A binder for this site on SdhE, an FAD assembly factor from a Candidatus Competibacteraceae bacterium, faced a problem of mixed chemistry. The largely helical surface placed leucines, alanines and aromatic rings beside charged side chains, so covering its nonpolar parts risked taking water from polar groups that would then need new partners.

The target sequence was: MKELDLLTLGYLERHYAAASAEERQAFAELLELQDPVLMSYMVGRATPAEPITAKVVNVMRTLLNDADAS

The starting nanobody sequence was: QVQLVESGGGLVQAGGSLRLSCAASRSIFSILIMGWYRQAPGKQRELVADISSEGSTYYADSVKGRFTIARDNAKNTAYLQMNSLKPEDTAVYYCNAIFDGDTVRNLWGQGTQVTVSS

Computed backbone of the complex, before any changes:
């Protein structure tokens, strides 16, 4: 899914190097999800129950706003 | 298909050293991050170390100063040098790669056992 690729690459480029070990692991586990599930998180239709994963999702959601502004 | 081939685990006495290797089977994809996670019995899997394609490294606090991660981009291989090993380092160590093919994906190795005796 092209939209998901932009968000995942954007996170890797902008946020991953500063992320904690738990955030890095949560990001890697998000990449295991089926695209419709991950997209539902990105557009705000669902939120992960795990707080660390929800934090990573919130950061990725900000990249949608950056893409719109560019 | 890309596969991760792990080696280098085993049994070692406390204070000893081991070197883990993880090679990707193909080079047609950009490998963005390579690293190791570990999982001890009864514990959650945790990140140990990773390294970017540009050489930027990360280490968990529990291994800083004892473990060194390195990467050979020409061989798509990462190495984890584990020095001053402690019994608490005993775990299954899983290689991980995040790569960009048609889509961004992650891949896990099969795991290799590291056992540190006191």
């Amino acid at each position: 899914m092209k939209e998901l690729d932009l968000l995942t690459l954007g996170y890797l480029e902008r946020h991953y190097a500063a992320a904690s070990a738990e955030e890095r692991q949560a990001f890697a586990e998000l990449l295991e999800l089926q695209d419709p599930v991950l997209m539902s998180y990105m557009v705000g239709r669902a939120t992960p129950a795990e707080p660390i994963t929800a934090k990573v999702v919130n950061v990725m959601r900000t990249l949608l706003n950056d893409a719109d502004a560019s | 298909q890309v596969q991760l081939v792990e080696s280098g685990g085993g049994l070692v006495q406390a204070g000893g050293s081991l070197r883990l290797s993880c090679a990707a089977s193909r080079s047609i994809f950009s490998i963005l991050i390579m690293g190791w996670y570990r999982q001890a019995p009864g514990k959650q899997r945790e990140l140990v170390a990773d390294i970017s394609s540009e050489g930027s490294t990360y280490y968990a606090d529990s291994v800083k100063g004892r473990f060194t991660i390195a990467r050979d981009n020409a061989k798509n291989t990462a190495y984890l040098q584990m020095n001053s090993l402690k019994p608490e380092d005993t775990a299954v160590y899983y290689c991980n790669a995040i790569f960009d093919g048609d889509t961004v994906r992650n891949l896990w190795g099969q795991g290799t056992q590291v056992t540190v005796s006191s």

Residues were numbered sequentially along each chain, without an antibody numbering scheme. All structures and binding effects were computational predictions, and none was measured experimentally.

In the starting model, binder I33 and D50 met target Y16, while binder L47 and Y58 lay against target A21 and R24. The binder's CDR3 loop, through I98, V104 and N106, reached target D5, T8, L9, F27, A28, L31 and E32. Every mutation was made in the binder, and each variant was compared with its parent sequence, the best design up to that point.

Within the binder, the R105P mutation greatly decreased predicted affinity. This CDR3 arginine had only grazed target L31, yet the variant could not be placed reliably on the target. Proline restricts the backbone and lacks an amide hydrogen, so it may have disturbed the neighbouring binder residues V104 and N106.

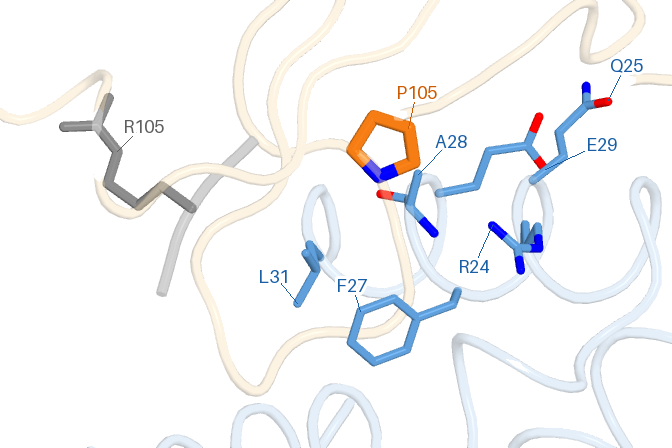
R105P is overlaid on the parent pose near target F27, A28 and L31, with the old side chain gray, the new one orange and target residues blue. Throughout, dashed lines are the polar contacts of just the one model drawn; some don't hold up in repeat predictions, and the text doesn't count them.

For the D50Y variant, computed affinity fell sharply. The CDR2 aspartate had packed against and hydrogen-bonded to target Y16 and formed a salt bridge with target R24. No dependable complex emerged with tyrosine, plausibly because a bulky, neutral ring could not replace that compact charge.

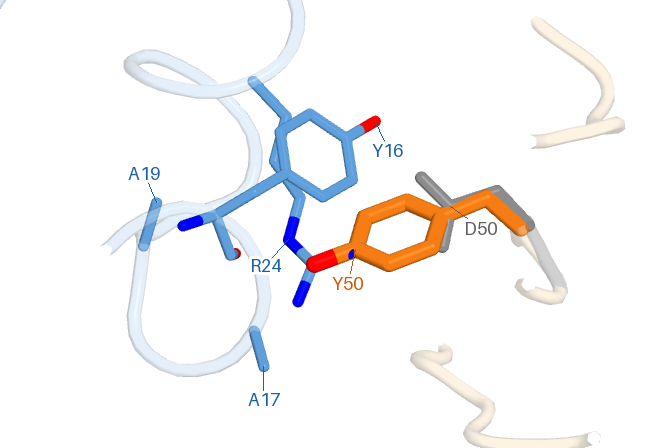
D50Y is overlaid on the parent pose beside target Y16 and R24.

Carrying I33L and I98L, the binder was expected to attach much less firmly. Binder I33 in CDR1 had rested on target Y16, and binder I98 on target F27 and L31; the leucines' contacts were uncertain. Since leucine keeps the size of isoleucine but moves its branch, shape probably mattered at one or both positions.

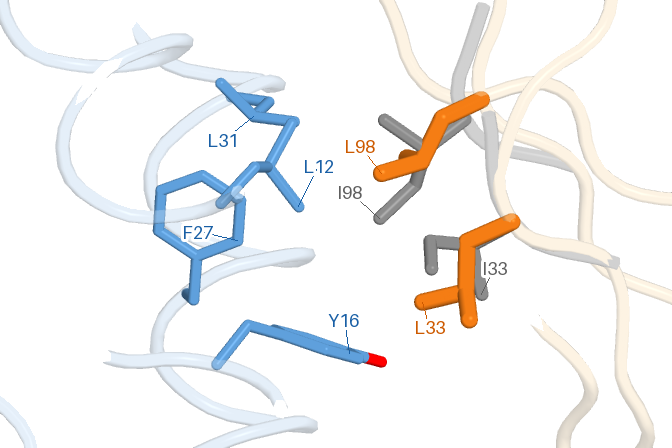
I33L and I98L are overlaid near target Y16, F27 and L31.

Together, I98F and N106F greatly reduced modelled affinity. Binder N106 had hydrogen-bonded to target E32 and the backbone of target A28, which a phenylalanine side chain cannot do. The two rings may also have crowded target L31, but no reliable structure was available to confirm this.

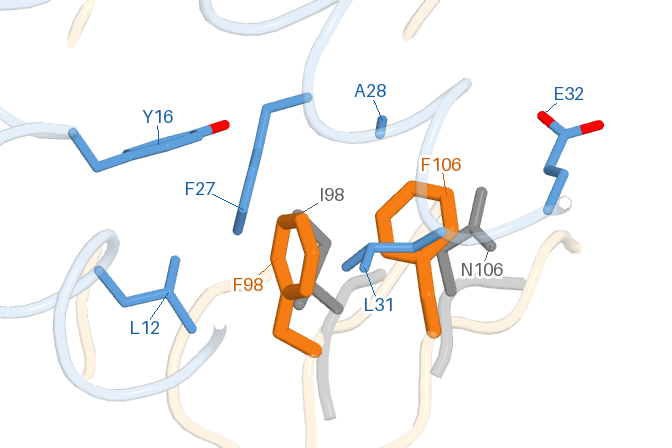
I98F and N106F are shown with target F27, A28, L31 and E32.

With D50S and T103I, predicted affinity dropped far below that of the parent sequence. Serine removed the charge paired with target R24, while isoleucine replaced a CDR3 threonine that had brushed target D5. The binding geometry became uncertain; the lost salt bridge was a plausible cause, although neither mutation was tested alone.

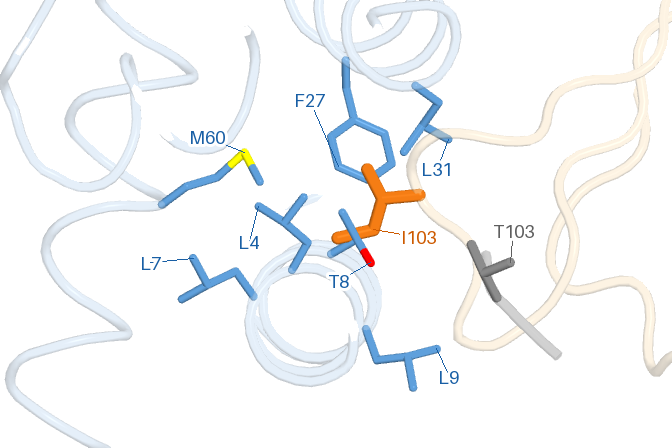
T103I is overlaid near target L4, T8 and L9.

A binder bearing D50L and I98Y was predicted to hold the target far more weakly. Leucine offered no polar partner for target Y16 or R24, and tyrosine added bulk where isoleucine had met target F27 and L31. Either could have accounted for the lack of a well-defined complex.

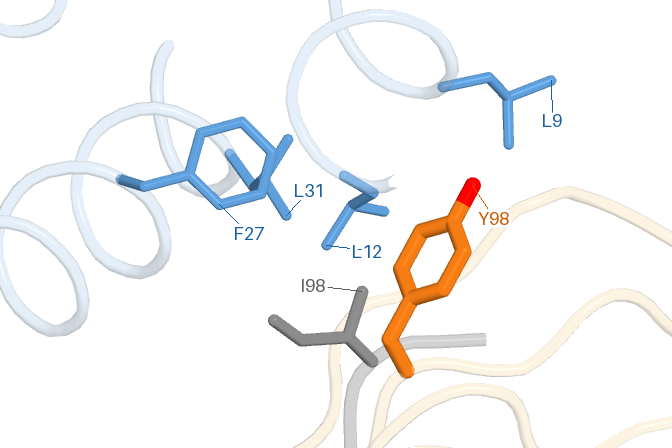
I98Y is overlaid among target L9, L12, F27 and L31.

The I33T and I98V mutations lowered computed affinity substantially. Both shortened side chains that had touched target aromatic rings, and threonine also added polarity beside target Y16. The variant had no convincing placement, perhaps because too little nonpolar packing remained.

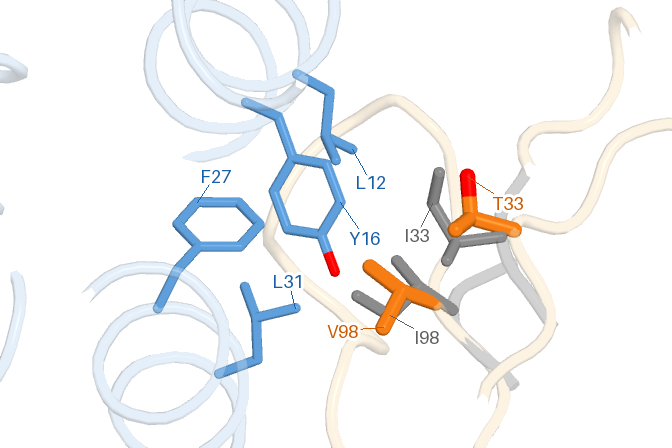
I33T and I98V are overlaid near target Y16, F27 and L31.

For I33H alone, expected affinity fell steeply. The packing of isoleucine against target Y16 gave way to an unresolved interface, suggesting that a flat, polar imidazole was a poor substitute for a branched hydrocarbon there.

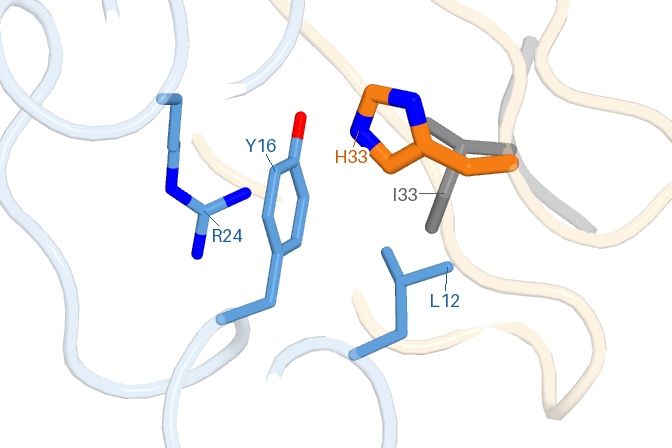
I33H is overlaid beside target L12, Y16 and R24.

Carrying D100Q and D102L, the binder was modelled as attaching much less firmly. These CDR3 aspartates had made only marginal contact with target L9 and D5, respectively, and their replacements could not be located with confidence. The contacts did not explain so large a loss.

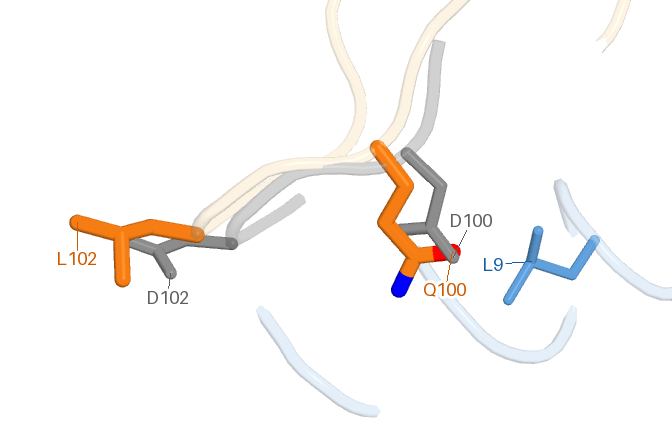
D100Q and D102L are overlaid near target L9.

The R105Y mutation markedly decreased predicted affinity. No trustworthy bound arrangement was found, and the arginine's glancing contact with target L31 offered little explanation. The backbone restriction proposed for proline could not apply to tyrosine.

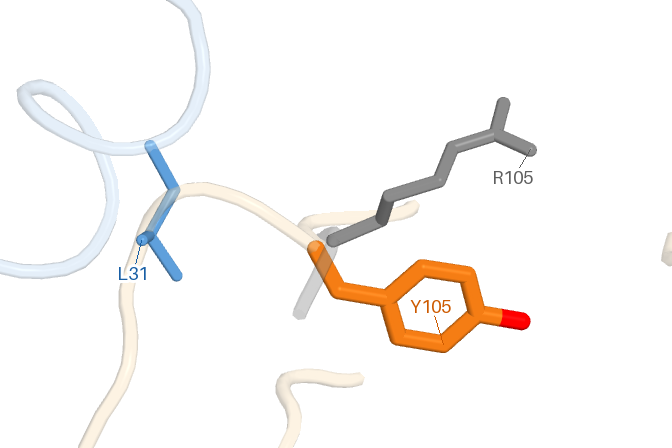
R105Y is overlaid near target L31.

For the Y58N variant, computed affinity fell far below that of the parent sequence. The CDR2 tyrosine had lain against target A21 and R24 and hydrogen-bonded to the A21 backbone. Asparagine, which can form hydrogen bonds but is shorter and has no ring, left the complex poorly defined, possibly for want of reach or packing surface.

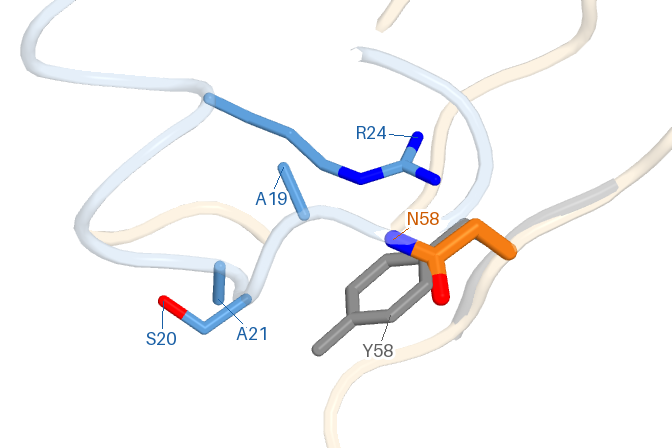
Y58N is overlaid beside target A21 and R24.

With Y58F, the binder was expected to attach more firmly, and this variant became the parent sequence. Phenylalanine gave up the hydrogen bond but still packed against target A21 and R24. The ring therefore appeared to be the useful part, covering the alanine methyl and the arginine side chain, whereas the hydroxyl may not have repaid the cost of leaving water.

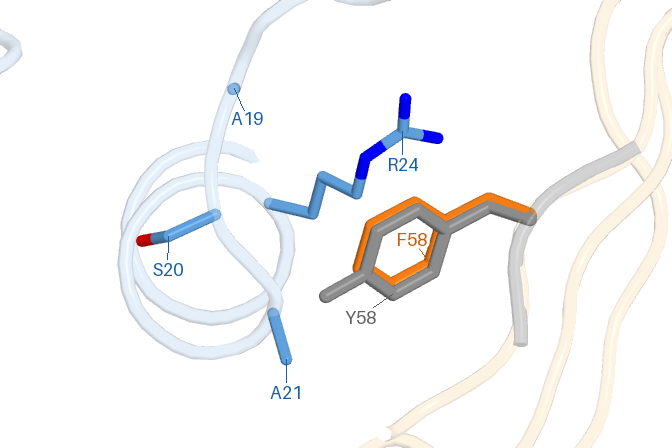
Y58F is shown beside target A21 and R24.

Introducing F58E and T103F greatly decreased modelled affinity. Glutamate replaced the ring on target A21 and R24, while phenylalanine enlarged a residue that had skimmed target M1 and D5. No reliable complex resulted. This agreed with a need for the ring at binder position 58, although T103F could also have contributed.

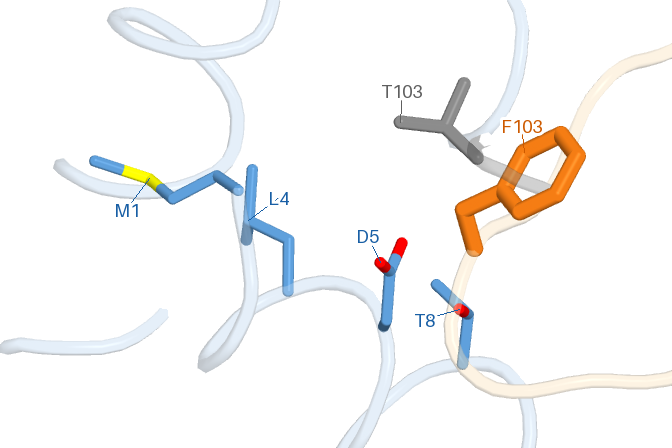
T103F is overlaid near target M1, L4, D5 and T8.

For the variant with S53G and N106Q, predicted affinity rose, and both mutations were carried forward. Binder position 53 in CDR2 had no persistent target contact before or after. Binder Q106 kept the hydrogen bond to the target A28 backbone and the packing on target L31, and added packing on A28, perhaps through its extra methylene. Elsewhere, binder L32 reached target L12, and target D5 gained a hydrogen bond from binder T103 and packing from binder V104. Binder I98 and V104 lost contact with target F27 and L31, respectively. The benefit of this rearrangement could not be assigned to either mutation alone.

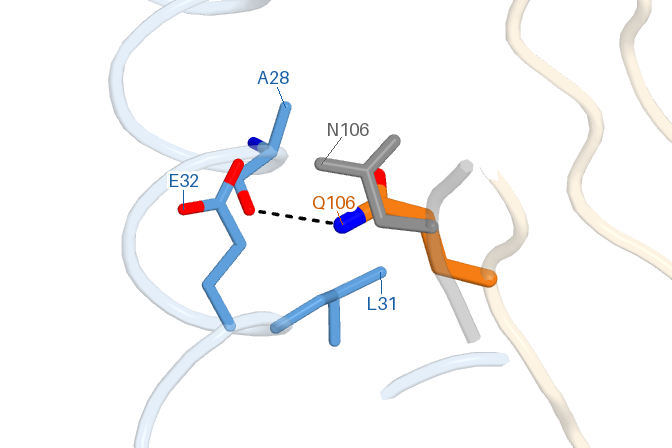
N106Q is shown with target A28, L31 and E32.

Carrying R105E, the binder was predicted to attach more firmly, and the mutation joined the parent sequence. Neither arginine nor glutamate made steady target contact in this background. Binder Y37 gained packing on target A28, while hydrogen bonds from binder T103 to target D5 and binder W108 to target E32 disappeared. These shifts did not clearly explain the gain; an indirect effect on CDR3 was possible, and would also fit the earlier sensitivity to proline and tyrosine.

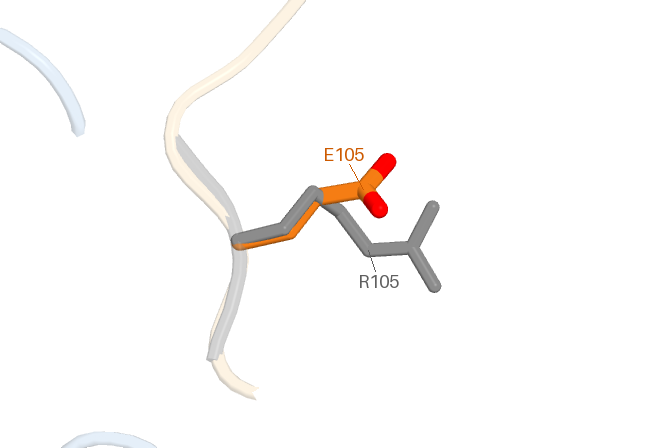
R105E is shown with no target residue close enough to be drawn.

The F58W mutation greatly decreased computed affinity and was not retained. Tryptophan still packed against target A21 and R24, but binder Y37 lost target A28, and the hydrogen bonds from binder T103 and W108 returned. The larger ring may have shifted how the binder sat, at a cost those bonds did not offset.

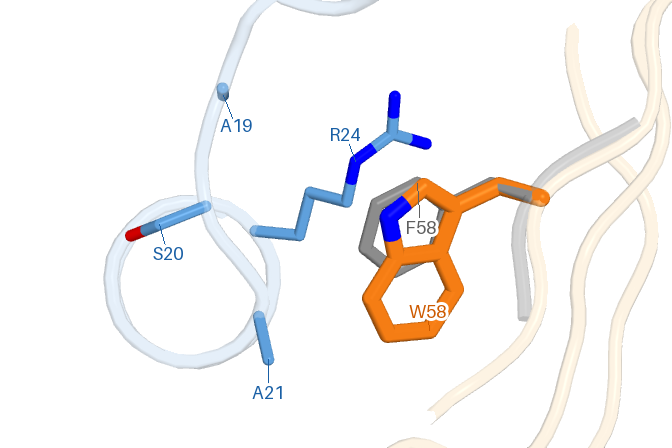
F58W is shown beside target A21 and R24.

The best design thus combined S53G, Y58F, R105E and N106Q, with a confidently modelled interface and far better predicted binding than the start.

Its sequence was: QVQLVESGGGLVQAGGSLRLSCAASRSIFSILIMGWYRQAPGKQRELVADISGEGSTFYADSVKGRFTIARDNAKNTAYLQMNSLKPEDTAVYYCNAIFDGDTVEQLWGQGTQVTVSS

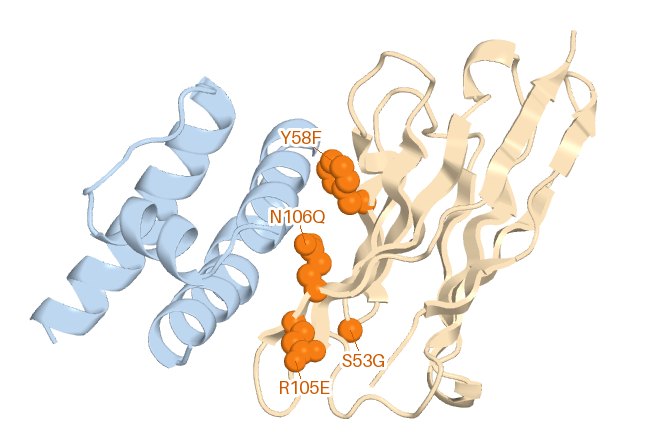
The final complex is shown with the target pale blue, the binder pale orange and the side chains that differ from the start as orange spheres.

Overall, the predictions favored a compact charged anchor flanked by closely fitted nonpolar side chains. Binder D50 supplied the carboxylate for target Y16 and R24, and I33 added branched aliphatic packing on Y16. At binder position 58, a plain phenyl ring suited target A21 and R24 better than a hydroxylated ring, a larger ring or a small amide. In CDR3, the favored design placed I98 on target L31, V104 across target D5, T8 and L9, and a glutamine at 106 that both packed and hydrogen-bonded at target A28, although positions 98 and 106 were changed only alongside other mutations and 104 was never varied. The framework, also untested, completed the interface: binder Y37 and L47 met target Q25, and binder R45 and W108 met target E32 through a salt bridge and packing, respectively. The predictions argued against removing the charge at binder position 50, replacing the isoleucines, or assuming that CDR3 residues with little target contact were free to vary, since position 105 favored glutamate and strongly disfavored proline and tyrosine.